# Mutating a minibinder against ribosomal RNA small subunit methyltransferase D

The target is ribosomal RNA small subunit methyltransferase D from Legionellales.

Target sequence: MPRESGTLRIIGGQWRRRHITFNPSLGARPTSDRVRETLFNWLSSYVVGTSCLDAFAGSGACGFEALSRGASHVTFIDSNIKVLDEIKKNAQQLDCHHYTAQALSLPKSRLMIPEQPFSLVFLDPPFRNNLLIPSIDLLVASGVLSEESTIYFECELDFSLEPLLDEWCIEKHKTTKTMQYGLLQRQ

Starting binder sequence: MKKYSHEEILAIMESEGYDNALLFEVRGPDDPNEPSTKLSLYKPGSNEPAEEILLLSDEEEEEEEEE

Computed backbone of the complex, before any changes:
């Protein structure tokens, strides 16, 4: 039976030009190749050896790119178990063992404490659901970040970032026609 | 070992109060070359799984709906 599937390519690192598959009917579309390329150019070699969280994983595009570029581990979180099952299948195809797949409903659920703090977090919650700031607050309150952790965020174009500026510095920021994205670091 | 659909697992997690699951690949007796997904289900605040269950594949779920 044909199931509709999408593919996206891994842009750099050890799996450069490899593809992962995803089911578009399960939710949000993956970050575009251009946005992902910009993100990983911003991060450059910072990714190497890091423990990463892909907090609204979807296809896992950011997490798999981080692993391809030398991250030591990625925790994939999504509330949808089928999404995580697809991530598991993609990891199998890549012969990748450096990940954890966890079904949680952020920000309502508590995180399990990782062996190392997350140095890098990808936050791409569903837009217009007021999940971004509460999820950042949960990460801080859970003690899973360090003072040097970097958060990548995506949100709708008209979302106000002002509430973040008390505790966070926006180090990088760009927009597309439909959304904004950037990097946060602690003040 | 009984396999459950995605919807059945969500219902179990809600009714039993699980808020967390870790996913693993396993090789079941049904087809050792076709991996199944196992979930370890957790209650809030616990680091020990309370239950382990298997997820139906999309193909298996479609077959059950036809029955």
């Amino acid at each position: 039976m044909p199931r509709e599937s999408g593919t996206l390519r891994i842009i750099g690192g050890q799996w450069r030009r490899r593809h992962i598959t995803f089911n578009p009917s399960l939710g949000a579309r993956p970050t575009s190749d251009r946005v992902r390329e910009t993100l990983f150019n911003w991060l450059s070699s910072y990714v190497v050896g890091t423990s990463c969280l892909d907090a609204f994983a979807g296809s896992g595009a950011c997490g798999f790119e981080a692993l391809s570029r030398g991250a030591s581990h990625v925790t994939f979180i999504d509330s949808n178990i089928k999404v995580l099952d697809e991530i598991k299948k993609n990891a199998q195809q890549l012969d990748c063992h450096h990940y954890t797949a966890q079904a949680l409903s952020l920000p309502k659920s508590r995180l399990m404490i990782p062996e190392q703090p997350f140095s890098l977090v990808f936050l791409d919650p569903p837009f217009r659901n007021n999940l971004l700031i509460p999820s950042i607050d949960l990460l801080v309150a859970s003690g899973v970040l360090s003072e040097e952790s970097t958060i990548y965020f995506e949100c709708e174009l008209d979302f106000s970032l002002e509430p973040l500026l008390d505790e966070w510095c926006i180090e990088k920021h760009k927009t597309t026609k439909t959304m904004q994205y950037g990097l946060l670091q602690r003040q | 070992m009984k396999k459950y659909s995605h919807e059945e697992i969500l219902a179990i997690m809600e009714s039993e109060g699980y808020d967390n699951a870790l996913l693993f690949e396993v090789r079941g007796p049904d087809d050792p070359n076709e991996p199944s997904t196992k979930l370890s289900l957790y209650k809030p605040g616990s680091n020990e799984p309370a239950e382990e269950i298997l997820l139906l594949s999309d193909e298996e779920e479609e077959e059950e709906e036809e029955e």

All structures and binding effects here are computed predictions, untested by experiment.

## Round 1: A21Y+L22I+E25Q+E62L

True or false: would A21Y+L22I+E25Q+E62L cost the starting binder some of its predicted binding?

Result: True, much is lost, and no reliable bound pose emerges. Before mutation, the binder's second strand pairs backbones with target Ala103 through Ala21, rests Leu22 on target Gln102 and hydrogen-bonds Glu25 to target Gln92. Glu62 only grazes the target. No single mutation can be blamed. The starting design remains the parent sequence, the best so far and the basis for the next round.

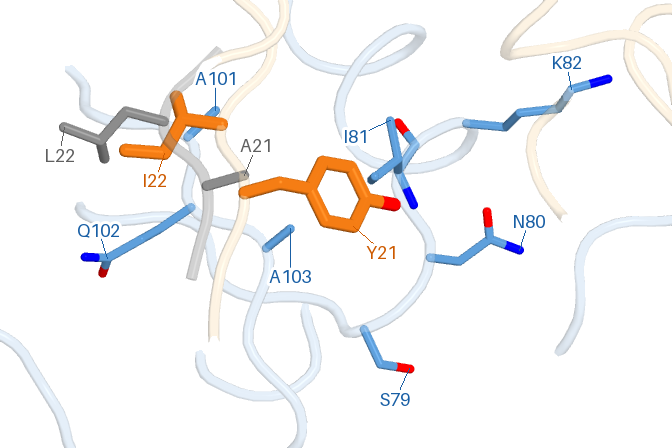
L22I and A21Y overlaid on the parent's pose near target Ala101, Gln102 and Ala103, with old side chains gray, new ones orange and target residues blue. Throughout, dashed lines are the polar contacts of just the one model drawn; the text goes by what most predictions agree on, which may be fewer bonds.

## Round 2: E25L

Judge the E25L variant: does predicted binding drop?

Result: Yes, it drops steeply, and the binder's placement becomes uncertain. Glu25 both packs against and hydrogen-bonds to target Gln92. Leucine cannot form that bond, which suggests that this spot needs a polar side chain. The mutation is discarded.

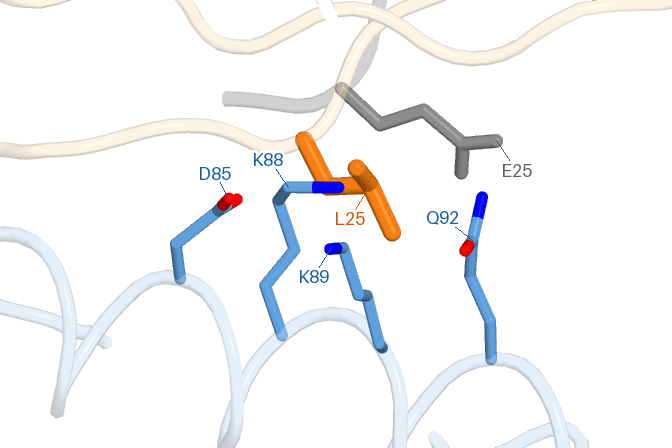
E25L overlaid on the parent's pose beside target Asp85, Lys88, Lys89 and Gln92.

## Round 3: D19E+E25M+Y42F+D58G

Would D19E+E25M+Y42F+D58G help or hurt the modeled interaction?

Result: Hurt, badly, leaving no dependable pose. Methionine removes the polar group at position 25 again, while glycine removes the charge that Asp58 pairs with target Arg3 and Lys82. Either could matter, as could altering Tyr42, which lies against target Met112, or the peripheral Asp19. The parent sequence stands.

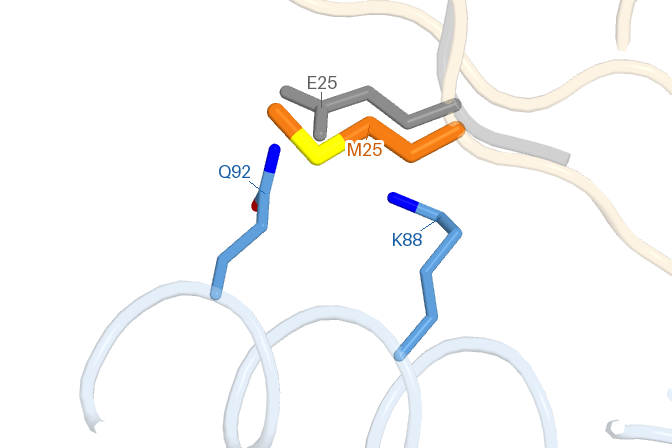
E25M overlaid on the parent's pose near target Lys88 and Gln92.

## Round 4: E25D

True or false: is E25D expected to weaken binding?

Result: False; predicted binding improves greatly. Asp25 keeps the hydrogen bond to target Gln92 and adds a salt bridge with target Lys88. Aspartate is one methylene shorter than glutamate, which apparently puts the same negative charge where both partners can reach it. This variant becomes the parent sequence.

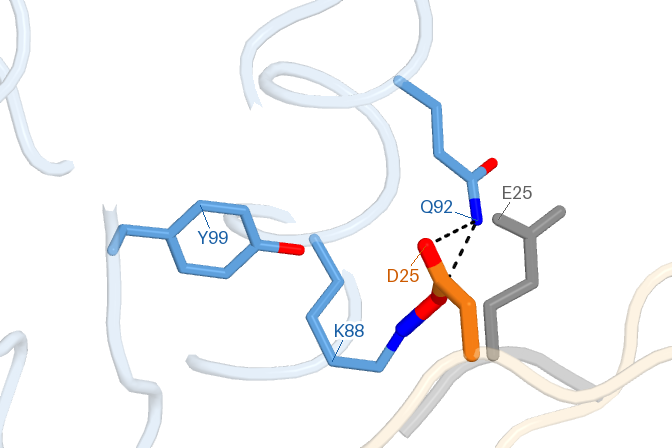
E25D with target Lys88, Gln92 and Tyr99.

## Round 5: S40Q

Judge the S40Q variant: does computed binding fall?

Result: No, it holds about steady. Neither serine nor glutamine at this third-strand position makes lasting contact with the target. Binder Leu55 picks up packing against target Ile81, without a clear benefit, and the mutation is not kept.

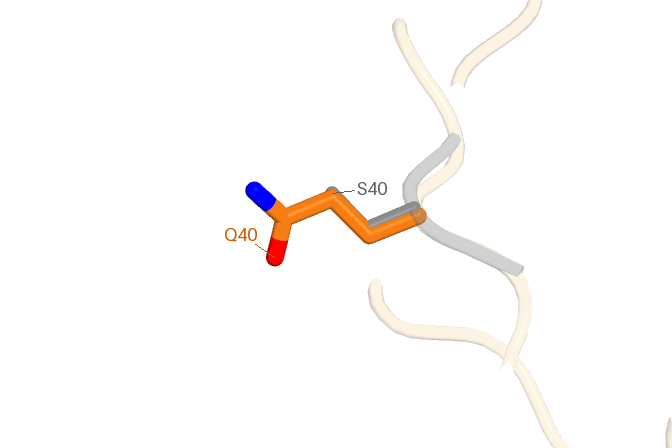
S40Q, with no target residue close enough to draw.

## Round 6: A11E

Would A11E help or hurt predicted binding?

Result: Neither, really. Position 11, in the binder's first helix, has no stable target contact before or after, so the added charge presumably has no partner there. The parent sequence is unchanged.

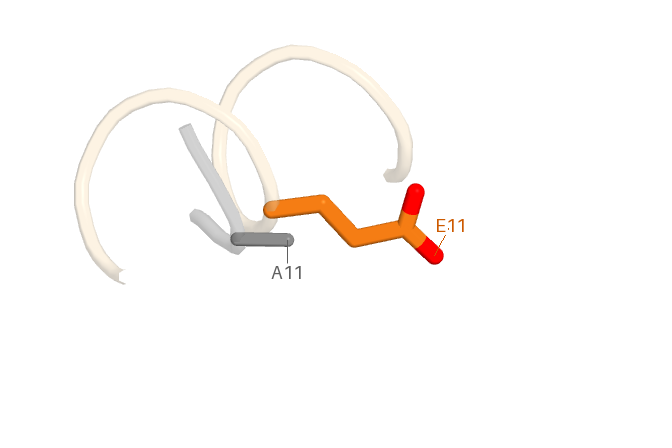
A11E, with no target residue within drawing range.

## Round 7: H6Q+L23Q+T37S+D58E

True or false: would H6Q+L23Q+T37S+D58E reduce modeled binding?

Result: True, by a wide margin, and the complex cannot be modeled with confidence. In the parent sequence, Leu23 packs against target Leu84 and Lys88 while its backbone pairs with target Ala101. Polar glutamine may suit that spot poorly. However, His6 (on target Ile81 and Lys82), Thr37 (bonded to target Asp85) and the salt-bridging Asp58 change too, so the cause is unresolved. Nothing is kept.

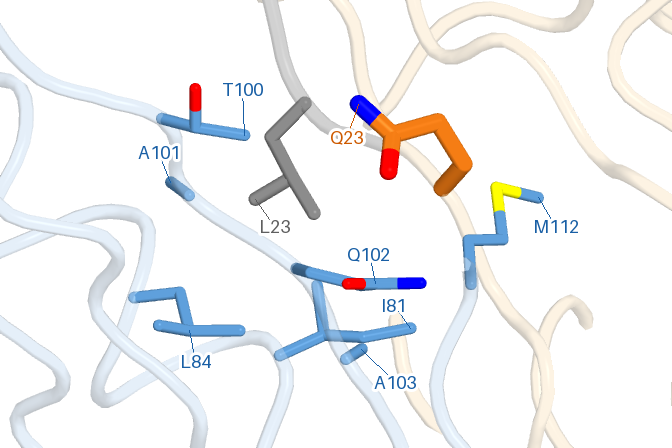
L23Q overlaid on the parent's pose near target Ile81, Leu84, Ala101 and Ala103.

## Round 8: L23Q+L39F+G45R+E62K

Judge the L23Q+L39F+G45R+E62K variant: does expected binding decline?

Result: Yes, sharply, with no trustworthy pose. Gly45 and Glu62 have no regular target contacts, so suspicion falls on the two leucines. Leu23 again turns polar, and Leu39, which packs against target Ile81, becomes a bulkier ring that may not fit. The parent sequence stays.

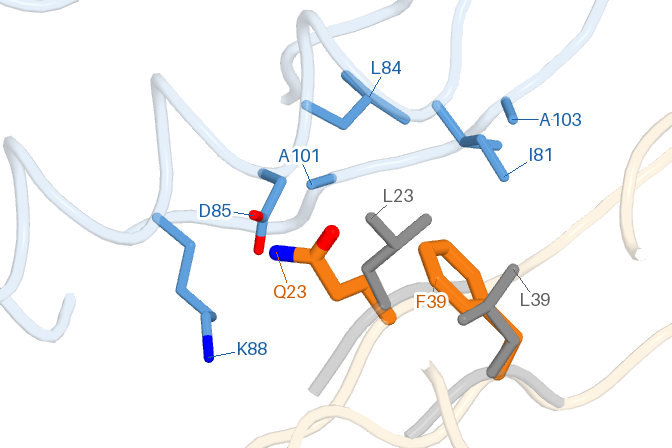
L23Q and L39F with target Ile81, Leu84, Asp85 and Lys88.

## Round 9: H6Q+E7K+F24H+R27P

Would H6Q+E7K+F24H+R27P help or hurt the predicted interaction?

Result: Help. Gln6 preserves the histidine's packing on target Ile81 and Lys82 and adds hydrogen bonds to target Asn80 and the Ile81 backbone. Lys7 gives up the salt bridge that Glu7 makes with target Lys82. Position 24 still only brushes target Lys88, and position 27 stays out of contact.

Elsewhere, binder Thr37 gains a hydrogen bond to target Lys88, and binder Leu55 settles against target Ile81. Gln6 is a plausible contributor, though this round cannot isolate it. All four mutations enter the parent sequence.

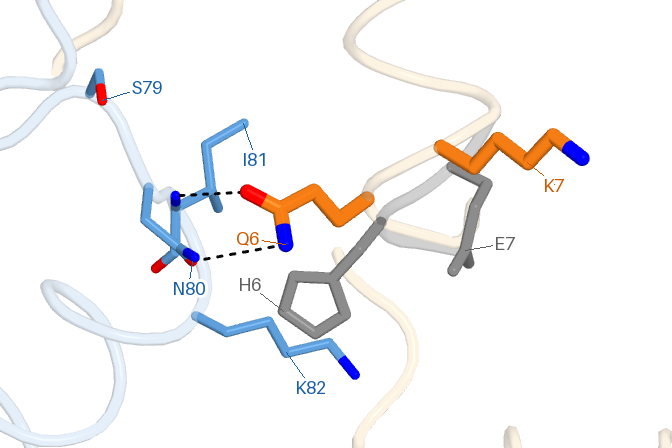
H6Q and E7K with target Ser79, Asn80, Ile81 and Lys82.

## Round 10: Q6L+N20W+D25E+D58Q

True or false: would Q6L+N20W+D25E+D58Q cost the binder some computed binding?

Result: True, a great deal is lost, and the pose is uncertain. Leucine cannot make Gln6's side-chain hydrogen bonds, and bulky tryptophan replaces Asn20, which bonds to target Gln102 and packs on target Leu104. D25E undoes the gain of round 4, while D58Q neutralizes a partner of target Lys82. Any of these may contribute, and none is kept.

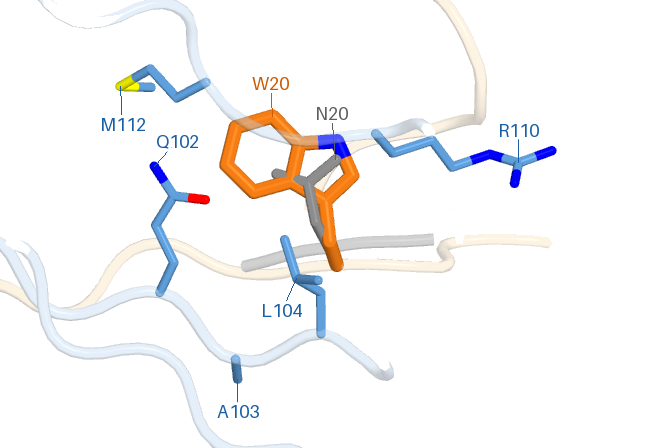
N20W with target Gln102, Ala103, Leu104, Arg110 and Met112.

## Round 11: D58Q+E59Y+E61K+E62Q

Judge the D58Q+E59Y+E61K+E62Q variant: does predicted binding drop?

Result: Yes, it drops. Four acids leave the binder's second helix, and the salt bridges from Asp58 and Glu61 to target Lys82 disappear. Gln58 instead hydrogen-bonds to target Asn23 and Glu86, while Tyr59 bonds to that glutamate and packs against it and target Lys89. Lys61 and Gln62 find no stable partners. The new contacts seem not to repay the lost charge pairing, and the parent sequence stands.

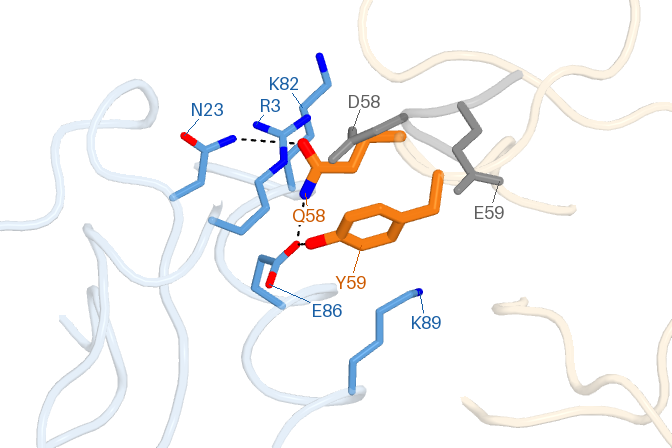
D58Q and E59Y with target Arg3, Asn23, Lys82, Glu86 and Lys89.

## Round 12: Q6H

Would Q6H help or hurt modeled binding?

Result: Hurt. Histidine still packs on target Ile81 and Lys82 but lacks both of glutamine's hydrogen bonds. Binder Ile9 and Leu55 also lose contact with target Ile81, and binder Asp58 trades its salt bridge with target Lys82 for proximity to the like-charged target Asp85 and Glu86. This single reversal shows that the model prefers glutamine here, perhaps because its flexible amide seats the first helix better. Gln6 stays.

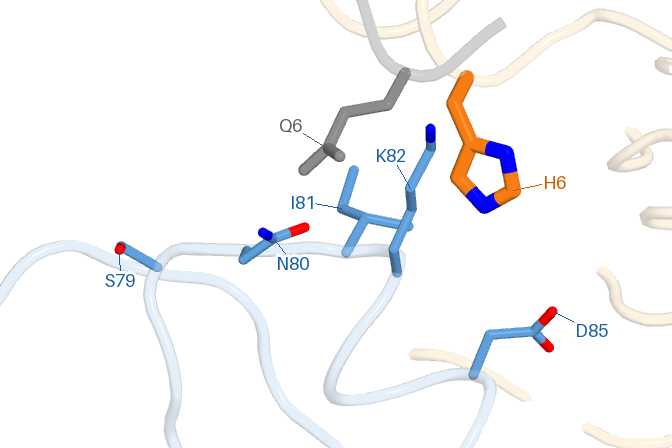
Q6H with target Asn80, Ile81, Lys82 and Asp85.

## Round 13: N20I+A21Y+T37E+L56Q

True or false: is N20I+A21Y+T37E+L56Q predicted to lose binding?

Result: True, heavily, and no convincing complex emerges. Isoleucine cannot reproduce Asn20's hydrogen bond to target Gln102, and tyrosine may crowd the strand pairing at position 21. Thr37 bonds to both target Asp85 and Lys88, whereas glutamate could repel the aspartate. Leu56 makes only glancing contact. These effects cannot be separated, and the variant is dropped.

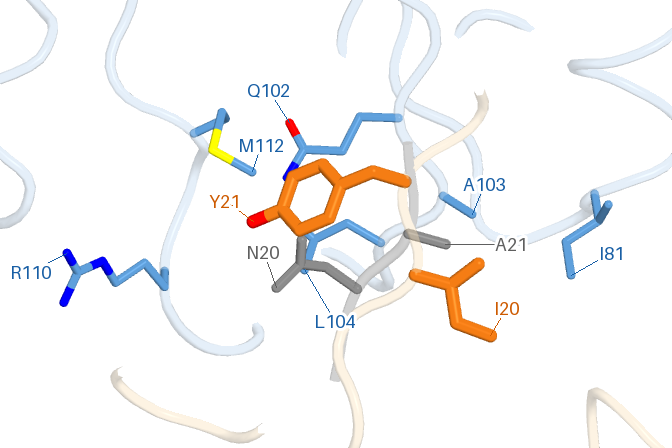
N20I and A21Y overlaid on the parent's pose near target Gln102, Ala103 and Leu104.

## Round 14: A21M+L22F+L23Q+P35N

Judge the A21M+L22F+L23Q+P35N variant: does computed binding weaken?

Result: Yes, severely, leaving the pose in doubt. Three consecutive residues change along the strand that pairs with target Ala101 and Ala103, including Leu22, which packs on target Gln102 and Met112. Backbone hydrogen bonds probably depend on the accompanying side chains fitting too. Pro35, which just skims target Gln92, seems a less likely cause. The parent sequence is retained.

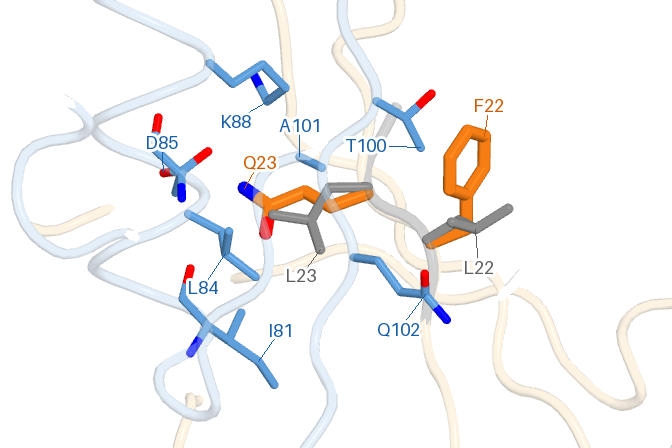
L23Q and L22F overlaid on the parent's pose near target Leu84, Ala101 and Gln102.

## Round 15: Q6Y+L23Y+L56W+D58Q

Would Q6Y+L23Y+L56W+D58Q help or hurt the expected interaction?

Result: Hurt, greatly, and the binder has no reliable placement. Large rings replace the hydrogen-bonding Gln6, the peripheral Leu56, and Leu23, which sits against target Leu84 and Asp85. Asp58 also loses its charge. Crowding is plausible, and every variant replacing Leu23 has fared poorly, though always with other mutations present. Nothing carries forward.

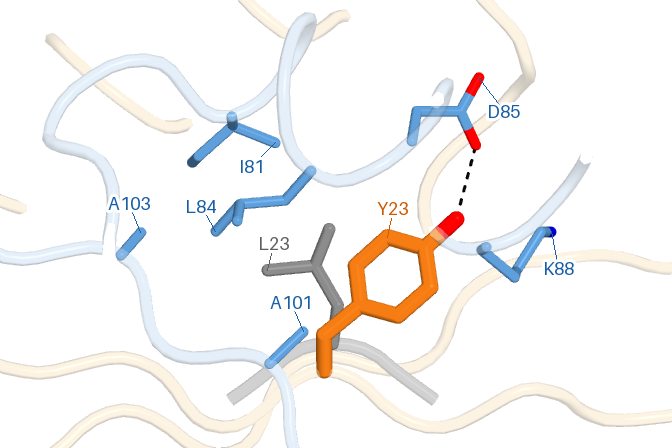
L23Y with target Ile81, Leu84, Asp85 and Lys88.

## Round 16: Q6L+D19S+E59F+E61L

True or false: would Q6L+D19S+E59F+E61L lower predicted binding?

Result: True, it falls far, and the model settles on no credible pose. The leucines remove Gln6's hydrogen-bonding amide and Glu61's salt bridge partner for target Lys82. Asp19 and Glu59 have little or no contact, so losing polar interactions around target Asn80 to Lys82 is the likelier explanation. The parent sequence stays.

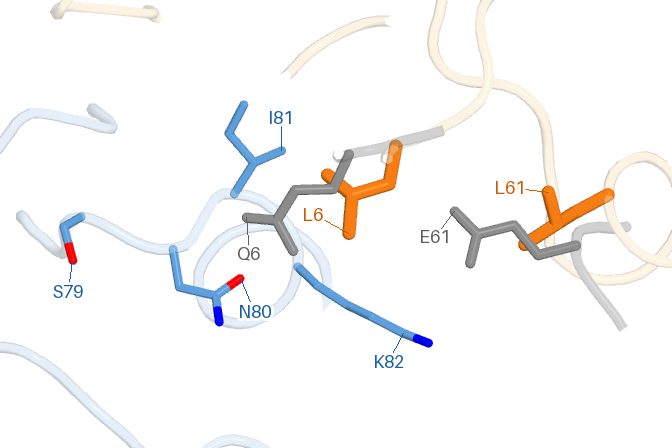
Q6L and E61L with target Ser79, Asn80, Ile81 and Lys82.

## Round 17: P35L+S46A+E64L+E66A

Judge the P35L+S46A+E64L+E66A variant: does modeled binding drop?

Result: No, it climbs. Leu35, in the third strand, packs against target Gln92, which proline only grazes. Positions 46, 64 and 66 make no lasting target contact before or after, and binder Asp58 moves near the like-charged target Glu86. The added packing may explain the gain, but no variant tests it alone. All four mutations are kept.

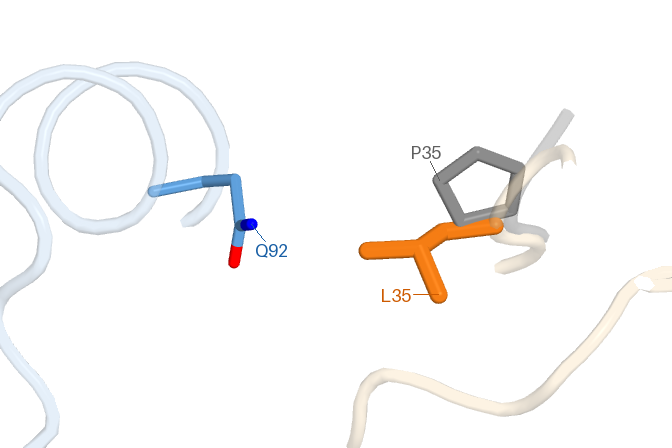
P35L with target Gln92.

## The final design

The best design overall carries H6Q+E7K+F24H+E25D+R27P+P35L+S46A+E64L+E66A. Its interface is modeled with confidence, and its predicted binding is far better than the starting binder's.

Final binder sequence: MKKYSQKEILAIMESEGYDNALLHDVPGPDDPNELSTKLSLYKPGANEPAEEILLLSDEEEEELEAE

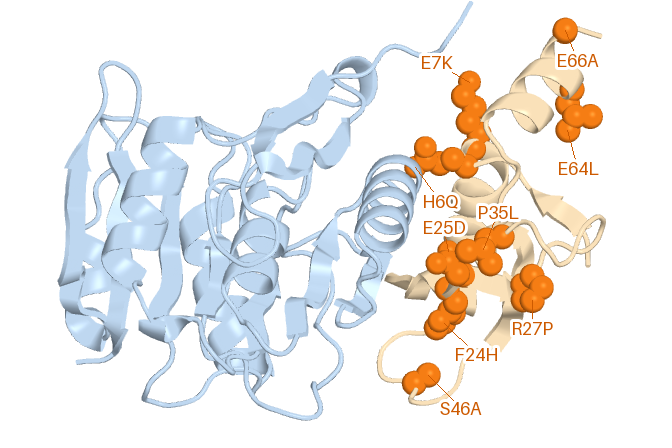
The whole final complex, with the target pale blue, the binder pale orange and side chains that differ from the start as orange spheres.

## What this target wants from a binder

The predictions favor a binder strand that pairs with target Ala101 and Ala103 through Ala21 and Leu23, with Asn20 bonding to target Gln102. Aliphatic side chains supply much of the packing: Leu23 on target Leu84, Leu22 on target Met112 alongside Tyr42, and Ile9, Leu39 and Leu55 on target Ile81. Leu35 against target Gln92 may add to this.

The clearest preferences, supported by single mutations, are a short acid at binder position 25, facing target Lys88, and glutamine at position 6, bonding to target Asn80 and the Ile81 backbone. The models also favor keeping Thr37's hydroxyl for target Asp85 and Lys88, and the acids at 58, 59 and 61 for target Arg3 and Lys82.

They argue against leucine or glutamate at position 25 and histidine at 6. With less certainty, because the mutations come in groups, they also disfavor bulky residues at 20 to 23, glutamine at 23, and removing the acids that meet target Lys82.